The target is a ketosteroid isomerase-like protein from Bacteroidota: MKQLWFLLLCCLVLSSCAEEKETEQAVDLEAEKEALMEASRDWANSTTNEEYLSYWHEDAILLPQGRPALRGHDEIMAMLKETDSIPGWSVDWEPYEAHISESGDMGYLLERTLFTWNDSTGQLQKNYMNAVTIWKKQPDGSWKNVVDINTSDPTMTSIR

The starting design is a minibinder of 64 residues: GLKPFFVVLSFMKPPDDKYYASQLYLDQLEQNPGAEGAEEKIKEIKAVMEEMEEEMEAQAAAAQ

A model of the two together, with the target as the first chain:
């Protein structure tokens, strides 16, 4: 009876310690790369300005080519609302390369982005751009974009 | 200010399409003249459109 009671107590203590040690395992970088790529693809499928905005961190910085940066949700939402005034406006993108920090708390994507609109004659127009997006892992395990950079690439003809 | 709108224009490539988008925005501002900051936005966007007109004229002359 006494020995059996000691064995049960020791097993419970060891189980608690093992569970704590398991939570300190190294980051699975390939899984994190896949999760970040998927977050960007889900972002591209947004259907409302509020949904698009939700992927930018509250402190996000958008760095447009040749224009001053937009900082934070208020300025980025103002930009999103301005796209409502452009006939046929659409954005699509595809991440093609992912890199994750050693600790797994930050990552960046290289992406190909397509902007489309209708011109004054109603014809579809396109502009392809490179994008670099830098992300922070959130406490809940989701990814949020903290820097969003776009640059011209006149040689690009597809995002996929 | 017009900063958010100019960021949208940075995603477009031909000057004619930027000018057209600016005309649509100007038309909206002039249809709602009582909106907050509309008078200053109208003045600013007209100045930028004039610069675009000069740029497009220069490009057309170079293209022969």
């Amino acid at each position: 009876m006494k020995q059996l009671w000691f064995l049960l107590l020791c097993c419970l203590v060891l189980s608690s310690c093992a569970e704590e040690k398991e939570t300190e395992q190294a980051v699975d970088l390939e899984a994190e790369k896949e999760a970040l790529m998927e977050a960007s693809r889900d972002w591209a499928n947004s259907t409302t300005n509020e949904e698009y905005l939700s992927y930018w961190h509250e402190d996000a910085i958008l760095l447009p080519q040749g224009r001053p940066a937009l900082r934070g949700h208020d300025e980025i939402m103002a930009m999103l609302k301005e796209t409502d005034s452009i006939p046929g406006w659409s954005v699509d993108w595809e991440p093609y390369e992912a890199h994750i920090s050693e600790s797994g708390d930050m990552g960046y994507l290289l992406e190909r982005t397509l902007f489309t609109w209708n011109d004054s004659t109603g014809q579809l127009q396109k502009n392809y751009m490179n994008a670099v997006t830098i992300w922070k892992k959130q406490p809940d395990g989701s990814w949020k974009n903290v820097v969003d950079i776009n640059t011209s690439d006149p040689t690009m003809t597809s995002i996929r | 200010g017009l900063k958010p709108f100019f960021v949208v224009l940075s995603f477009m490539k031909p000057p004619d399409d930027k000018y057209y988008a600016s005309q649509l925005y100007l038309d909206q501002l002039e249809q709602n003249p009582g909106a907050e900051g509309a008078e200053e936005k109208i003045k600013e966007i007209k100045a930028v459109m004039e610069e675009m007109e000069e740029e497009m004229e220069a490009q057309a002359a170079a293209a022969q």

The site combines a stretch of target helix with nearby strands and loops. Met79, Ile86, Trp89, Phe115 and Trp117 give it a broad hydrophobic surface, accompanied by charged residues such as Arg67, Glu75, Glu82 and Asp119. The binder meets it with its first two helices and the loop between them. Every structure and binding outcome here comes from computation, and none has been measured. Each round edits the best design so far, called the reference, and is judged against it.

Round 1 tries Pro4Leu, which is predicted to be deleterious. Pro4, near the start of the binder's first helix, rests against the target's Ala78 and Met79. Leucine is also hydrophobic, but the variant cannot be placed reliably on the target. Proline's compact ring may fit this spot better than a longer side chain.

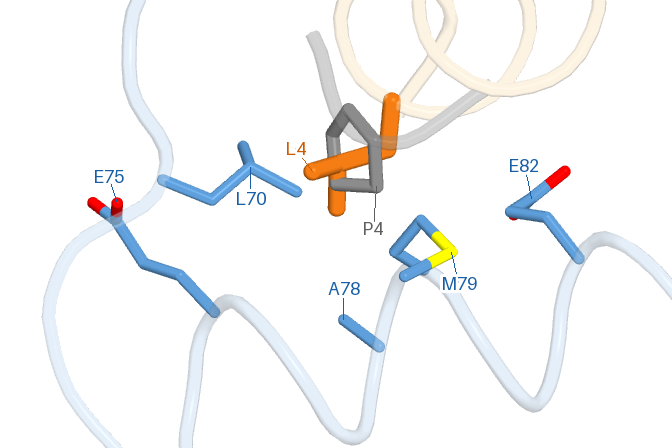
Pro4Leu is shown with the old side chain in gray, the new one in orange, and target residues including Ala78 and Met79 in blue. Here and below, any dashes link polar atoms that lie close in one sampled model; the description keeps to bonds found in a majority of the models.

In round 2, Phe5Tyr + Val8Asn + Tyr20Asn ranks lower. In the reference, Phe5 lies against the target's Glu82, Val8 against its Met79, Thr83 and Trp89, and Tyr20 against its Asp119 and Ser120. A polar amide in valine's largely greasy surroundings is a plausible cost, but with simultaneous edits and no dependable model of the complex, the blame cannot be assigned.

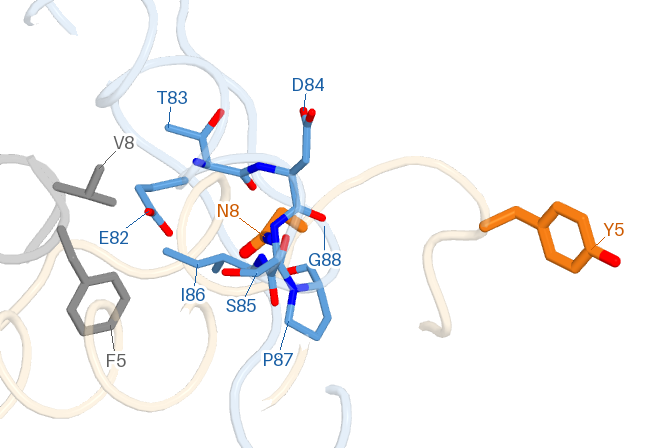
Val8Asn and Phe5Tyr are overlaid on the reference pose, with target residues including Glu82, Thr83 and Ile86.

Phe11Asp, in round 3, is disfavored by the calculation. The binder's Phe11 sits among target residues Met79, Trp89, Phe115 and Asn150, while its backbone hydrogen bonds to the target's Asn127. The variant's placement is uncertain, but aspartate would remove a broad nonpolar ring and introduce a charge that is costly to shield from water.

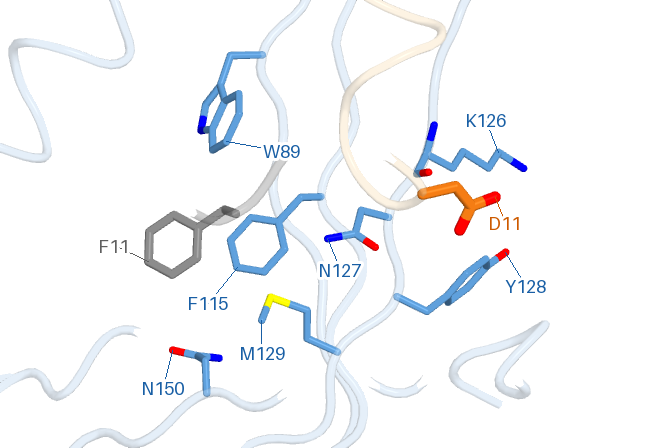
Phe11Asp is superimposed on the reference pose near the target's Trp89, Phe115, Asn127 and Asn150.

Round 4 brings Gln28Arg, and it comes out far ahead in the prediction. Gln28, on the binder's second helix, only grazes the target's Ser85, whereas the longer arginine forms a hydrogen bond to it. Elsewhere, binder Val8 gains contact with target Ile86, and binder Phe11 loses contact with target Met79. The added reach may help secure the second helix. Arg28 is carried forward in the new reference.

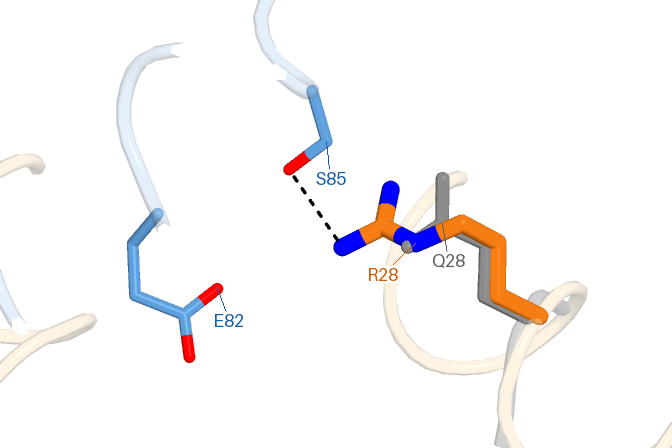
Gln28Arg appears beside the target's Glu82 and Ser85.

In round 5, Ala21Arg ranks far lower. The binder's Ala21, also on the second helix, touches target Ile86 in the starting design but has no consistent contact in the current reference. No reliable arrangement emerges for the variant. One possibility is that a long, charged side chain lacks room where a methyl group fits.

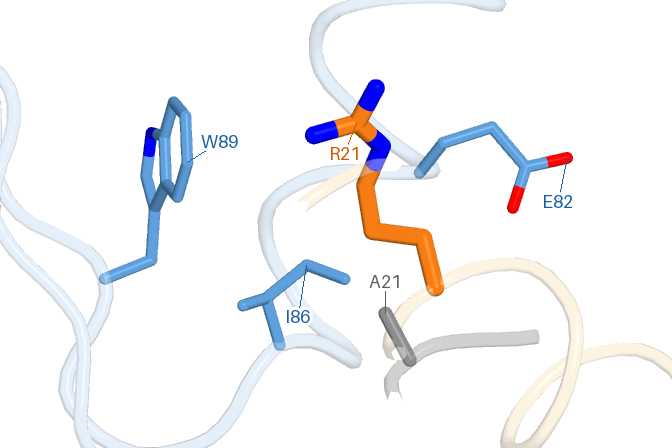
Ala21Arg is laid over the reference pose, with the target's Glu82, Ile86 and Trp89.

Round 6 combines Lys3Phe + Phe6Ile + Met12Gln and is predicted to be strongly deleterious. The binder's Lys3 forms a salt bridge with target Glu75, hydrogen bonds to the backbone of target Ala69 and leans on target Leu70. Binder Phe6 meets the target's Arg67, and Met12, in the binder's loop, meets the target's Trp89 and Trp117. Phenylalanine cannot supply lysine's polar interactions, and glutamine is less hydrophobic than methionine. Either could matter, though the variant's contacts are unresolved.

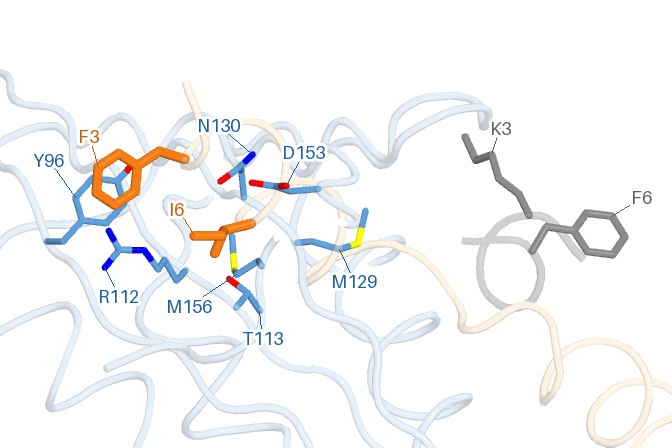
Lys3Phe and Phe6Ile are overlaid on the reference pose, with target residues including Tyr96, Arg112 and Met129.

Phe6Trp comes out behind in the prediction for round 7. Both the old ring and the new one lie against the target's Arg67, a reasonable partner for an aromatic group. The larger ring finds no additional partner, and the contacts do not explain the drop.

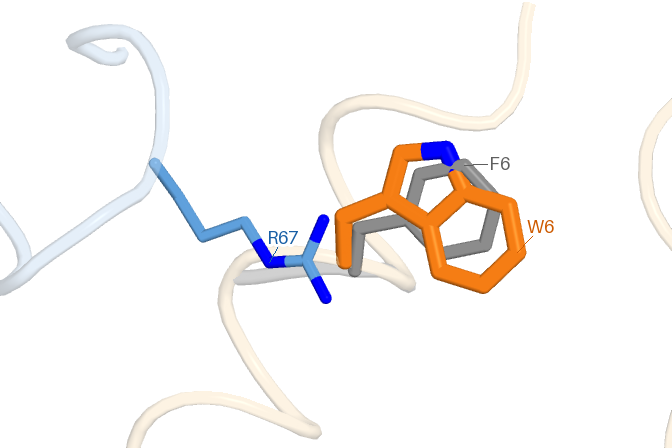
Phe6Trp is shown next to the target's Arg67.

Round 8 tests Leu24His, which the calculation disfavors. This second-helix position touches the target's Pro87 before and after the edit, and binder Arg28 even adds packing against target Ser85. The more polar histidine may simply be a poorer match than leucine for proline's hydrocarbon ring.

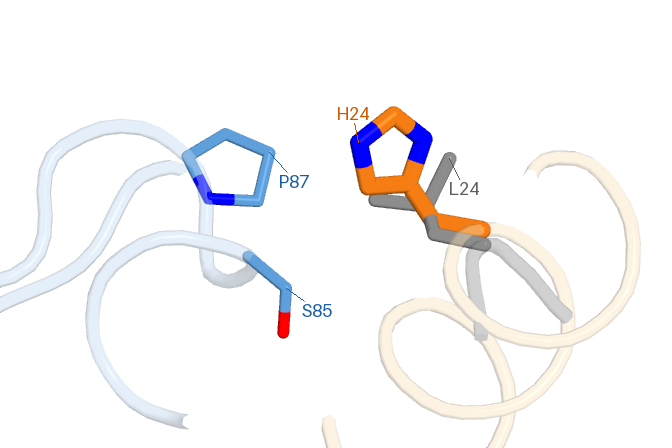
Leu24His appears with the target's Ser85 and Pro87.

In round 9, Pro4Ser + Phe5Arg + Phe11Met ranks far lower. These edits alter the first helix where it meets the target's Ala78 and Met79, its Glu82, and its patch of Trp89, Phe115 and Asn150. Arginine could in principle pair with that glutamate, but there is no trustworthy pose to support the idea. Trading rigid rings for smaller or more flexible side chains may loosen the fit.

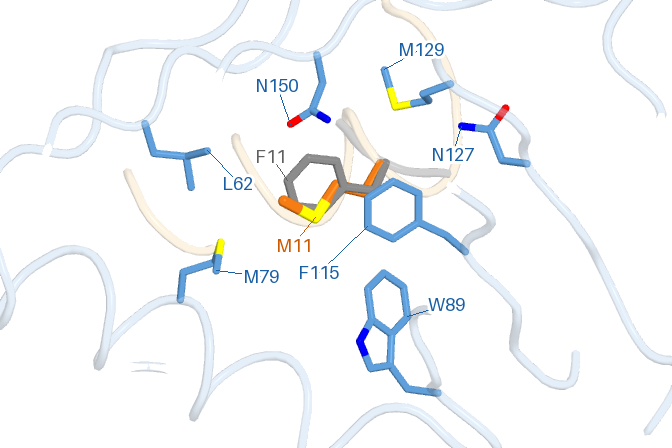
Phe11Met is shown among target residues including Trp89, Phe115 and Asn150.

Lys3Tyr, alone in round 10, is strongly disfavored by the calculation. Tyrosine lacks the positive charge that pairs the binder's Lys3 with target Glu75, and it may not reproduce the hydrogen bond to the target's Ala69 backbone. The variant has no well-defined position on the target. This single edit suggests that lysine's polar interactions matter, which also fits round 6.

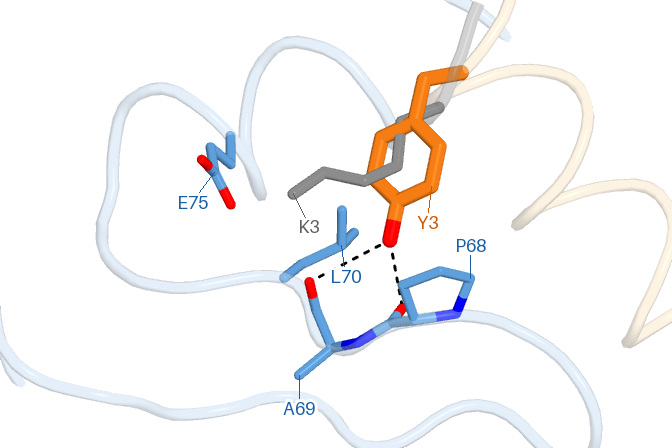
Lys3Tyr is drawn with the target's Pro68, Ala69, Leu70 and Glu75.

Round 11 tries Lys3Tyr + Val8Trp + Leu24Val, which comes out far behind in the prediction. Tryptophan could crowd the space that binder Val8 occupies among the target's Met79, Thr83, Ile86 and Trp89, and valine at position 24 has less reach toward target Pro87. But the complex is too uncertain to inspect, and Lys3Tyr causes a large drop by itself, so little can be concluded about its companions.

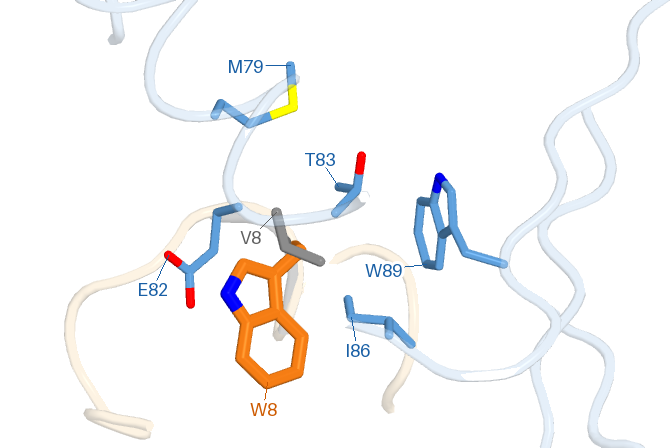
Val8Trp is shown with the target's Met79, Glu82, Thr83, Ile86 and Trp89.

In round 12, Lys13Pro is predicted to be beneficial. Position 13, in the binder's loop, keeps its contact with the target's Asn127. The neighboring binder residue Pro14 now meets target Trp117, while binder Val8 loses touch with target Ile86. Proline restricts backbone motion, so it may hold the loop in a shape that suits this surface. Pro13 joins Arg28 in the reference.

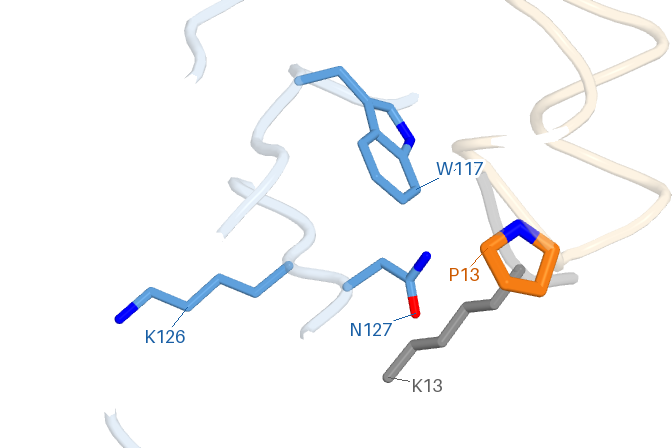
Lys13Pro appears beside the target's Trp117, Lys126 and Asn127.

Glu50Ala, in round 13, is predicted to be neutral. The position lies on the binder's third helix, and neither glutamate nor alanine makes a lasting contact with the target, which is consistent with the lack of effect. The reference keeps Glu50.

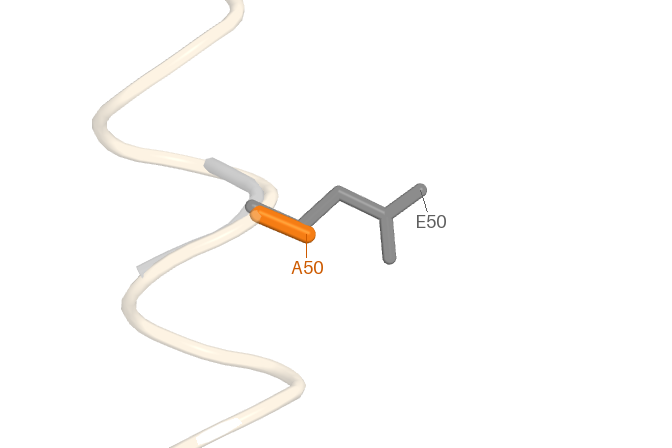
Glu50Ala is shown with no target residue close enough to draw.

Round 14 combines Phe6Val + Val7Trp + Met12Ser and ranks far lower. In the reference, Phe6 rests on the target's Arg67, Val7 nestles among its Pro64, Leu70 and Met79, and Met12 touches its Ile86, Trp89 and Trp117. Tryptophan may overfill valine's space while the other edits strip away nonpolar surface. Without a credible pose or matching single edits, these effects cannot be separated.

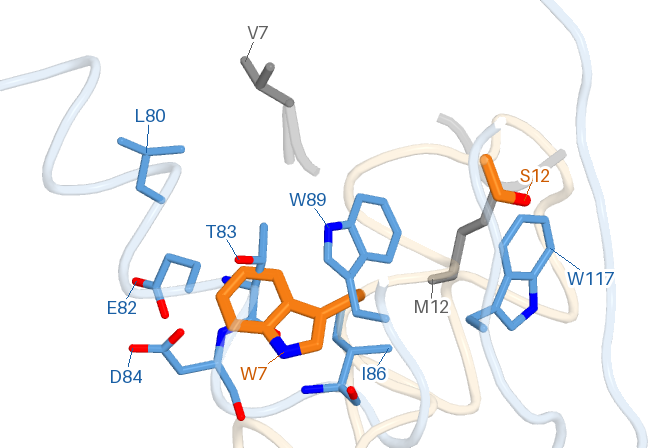
Val7Trp and Met12Ser are superimposed on the reference pose, with target residues including Ile86, Trp89 and Trp117.

The calculation disfavors Asp17Ala in round 15. Asp17, on the binder's second helix, touches and hydrogen bonds to the target's Trp117, but also sits near the like charge of target Asp119. Alanine keeps no stable contact. The target's Trp117 now meets binder Pro13 and Asp16 in place of Pro14, binder Tyr20 leaves target Asp119 and Ser120, and binder Lys3 picks up target Pro68. The lost hydrogen bond and shifted packing appear to outweigh any relief from repulsion.

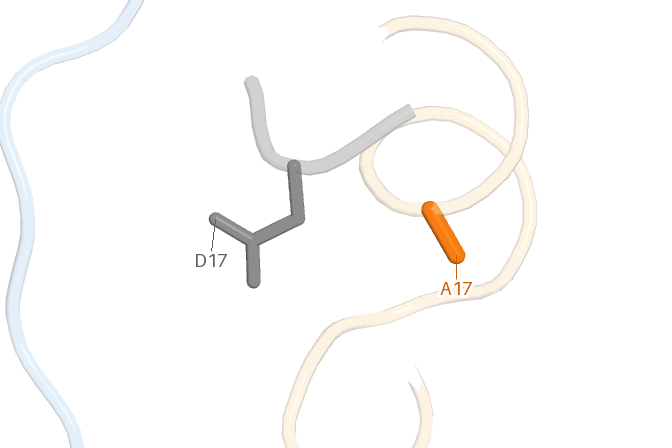
Asp17Ala is shown with the old binder laid onto the new pose and no target residue near enough to draw.

In round 16, Pro4Val + Phe6Glu + Ala21Trp is predicted to be strongly deleterious. It replaces the proline beside the target's Ala78 and Met79, removes the ring against its Arg67, and adds bulk at binder position 21. Glutamate might seem a natural partner for arginine, but no convincing complex emerges to show such a pair. The result agrees with earlier losses at positions 4 and 21 without isolating a cause.

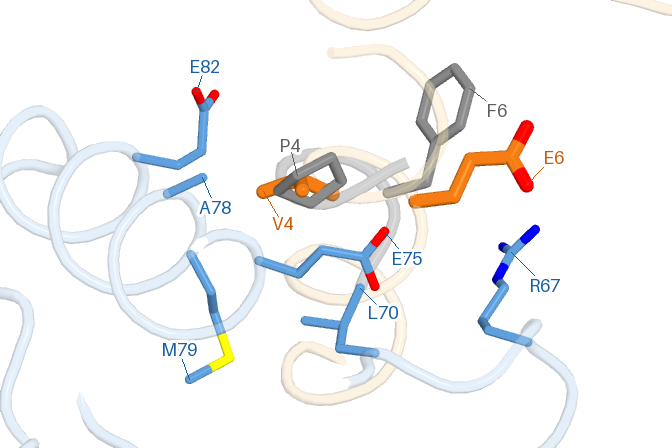
Pro4Val and Phe6Glu appear with target residues including Arg67, Ala78 and Met79.

Round 17 tests Phe6Leu + Glu50Ala + Met52Leu, which comes out ahead in the prediction. The binder's Leu6 preserves the contact with target Arg67, while positions 50 and 52 on its third helix have no regular target contact before or after. Binder Val8 regains target Ile86, and binder Tyr25 loses its hydrogen bond to target Glu82 but stays against it. Glu50Ala is neutral alone, which hints at one or both leucines, though neither is isolated. All three edits are carried forward.

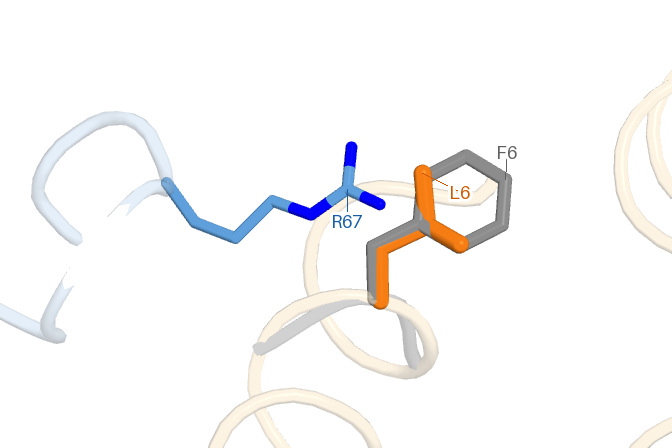
Phe6Leu is shown beside the target's Arg67.

The best design overall carries Phe6Leu + Lys13Pro + Gln28Arg + Glu50Ala + Met52Leu. It ranks far higher than the start, and its interface is predicted with confidence.

Its sequence is: GLKPFLVVLSFMPPPDDKYYASQLYLDRLEQNPGAEGAEEKIKEIKAVMAELEEEMEAQAAAAQ

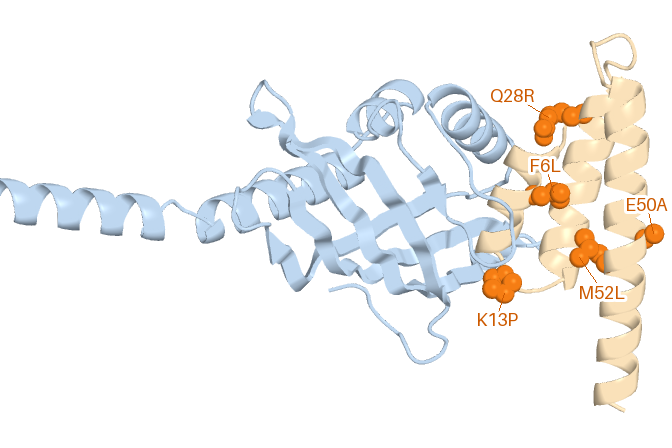
The whole final complex is shown with the target in pale blue, the binder in pale orange, and side chains that differ from the start as orange spheres.

Against this target, the predictions favor a first helix with a closely fitted nonpolar face and a lysine at position 3 to engage the target's Glu75 and Ala69 backbone. The binder's compact Pro4, Val7 and Val8 gather around target Met79, and its Phe11 presents a ring to target Trp89 and Phe115. At position 6, leucine or phenylalanine serves against target Arg67, so an aromatic group does not appear essential there.

Beyond that helix, they favor a binder loop with Met12 and Pro14 against target Trp117, and a proline at position 13. On the second helix, the preferred residues are Asp17 for a hydrogen bond to target Trp117, a nonpolar Leu24 against target Pro87, and a long hydrogen bond donor, Arg28, reaching target Ser85.

The single edits argue against tyrosine at binder position 3, leucine at 4, tryptophan at 6, aspartate at 11, alanine at 17, arginine at 21 and histidine at 24. Bulky replacements at positions 7 and 8 and polar ones at 8 and 12 also look unpromising in the predictions, although that evidence comes only from combined edits.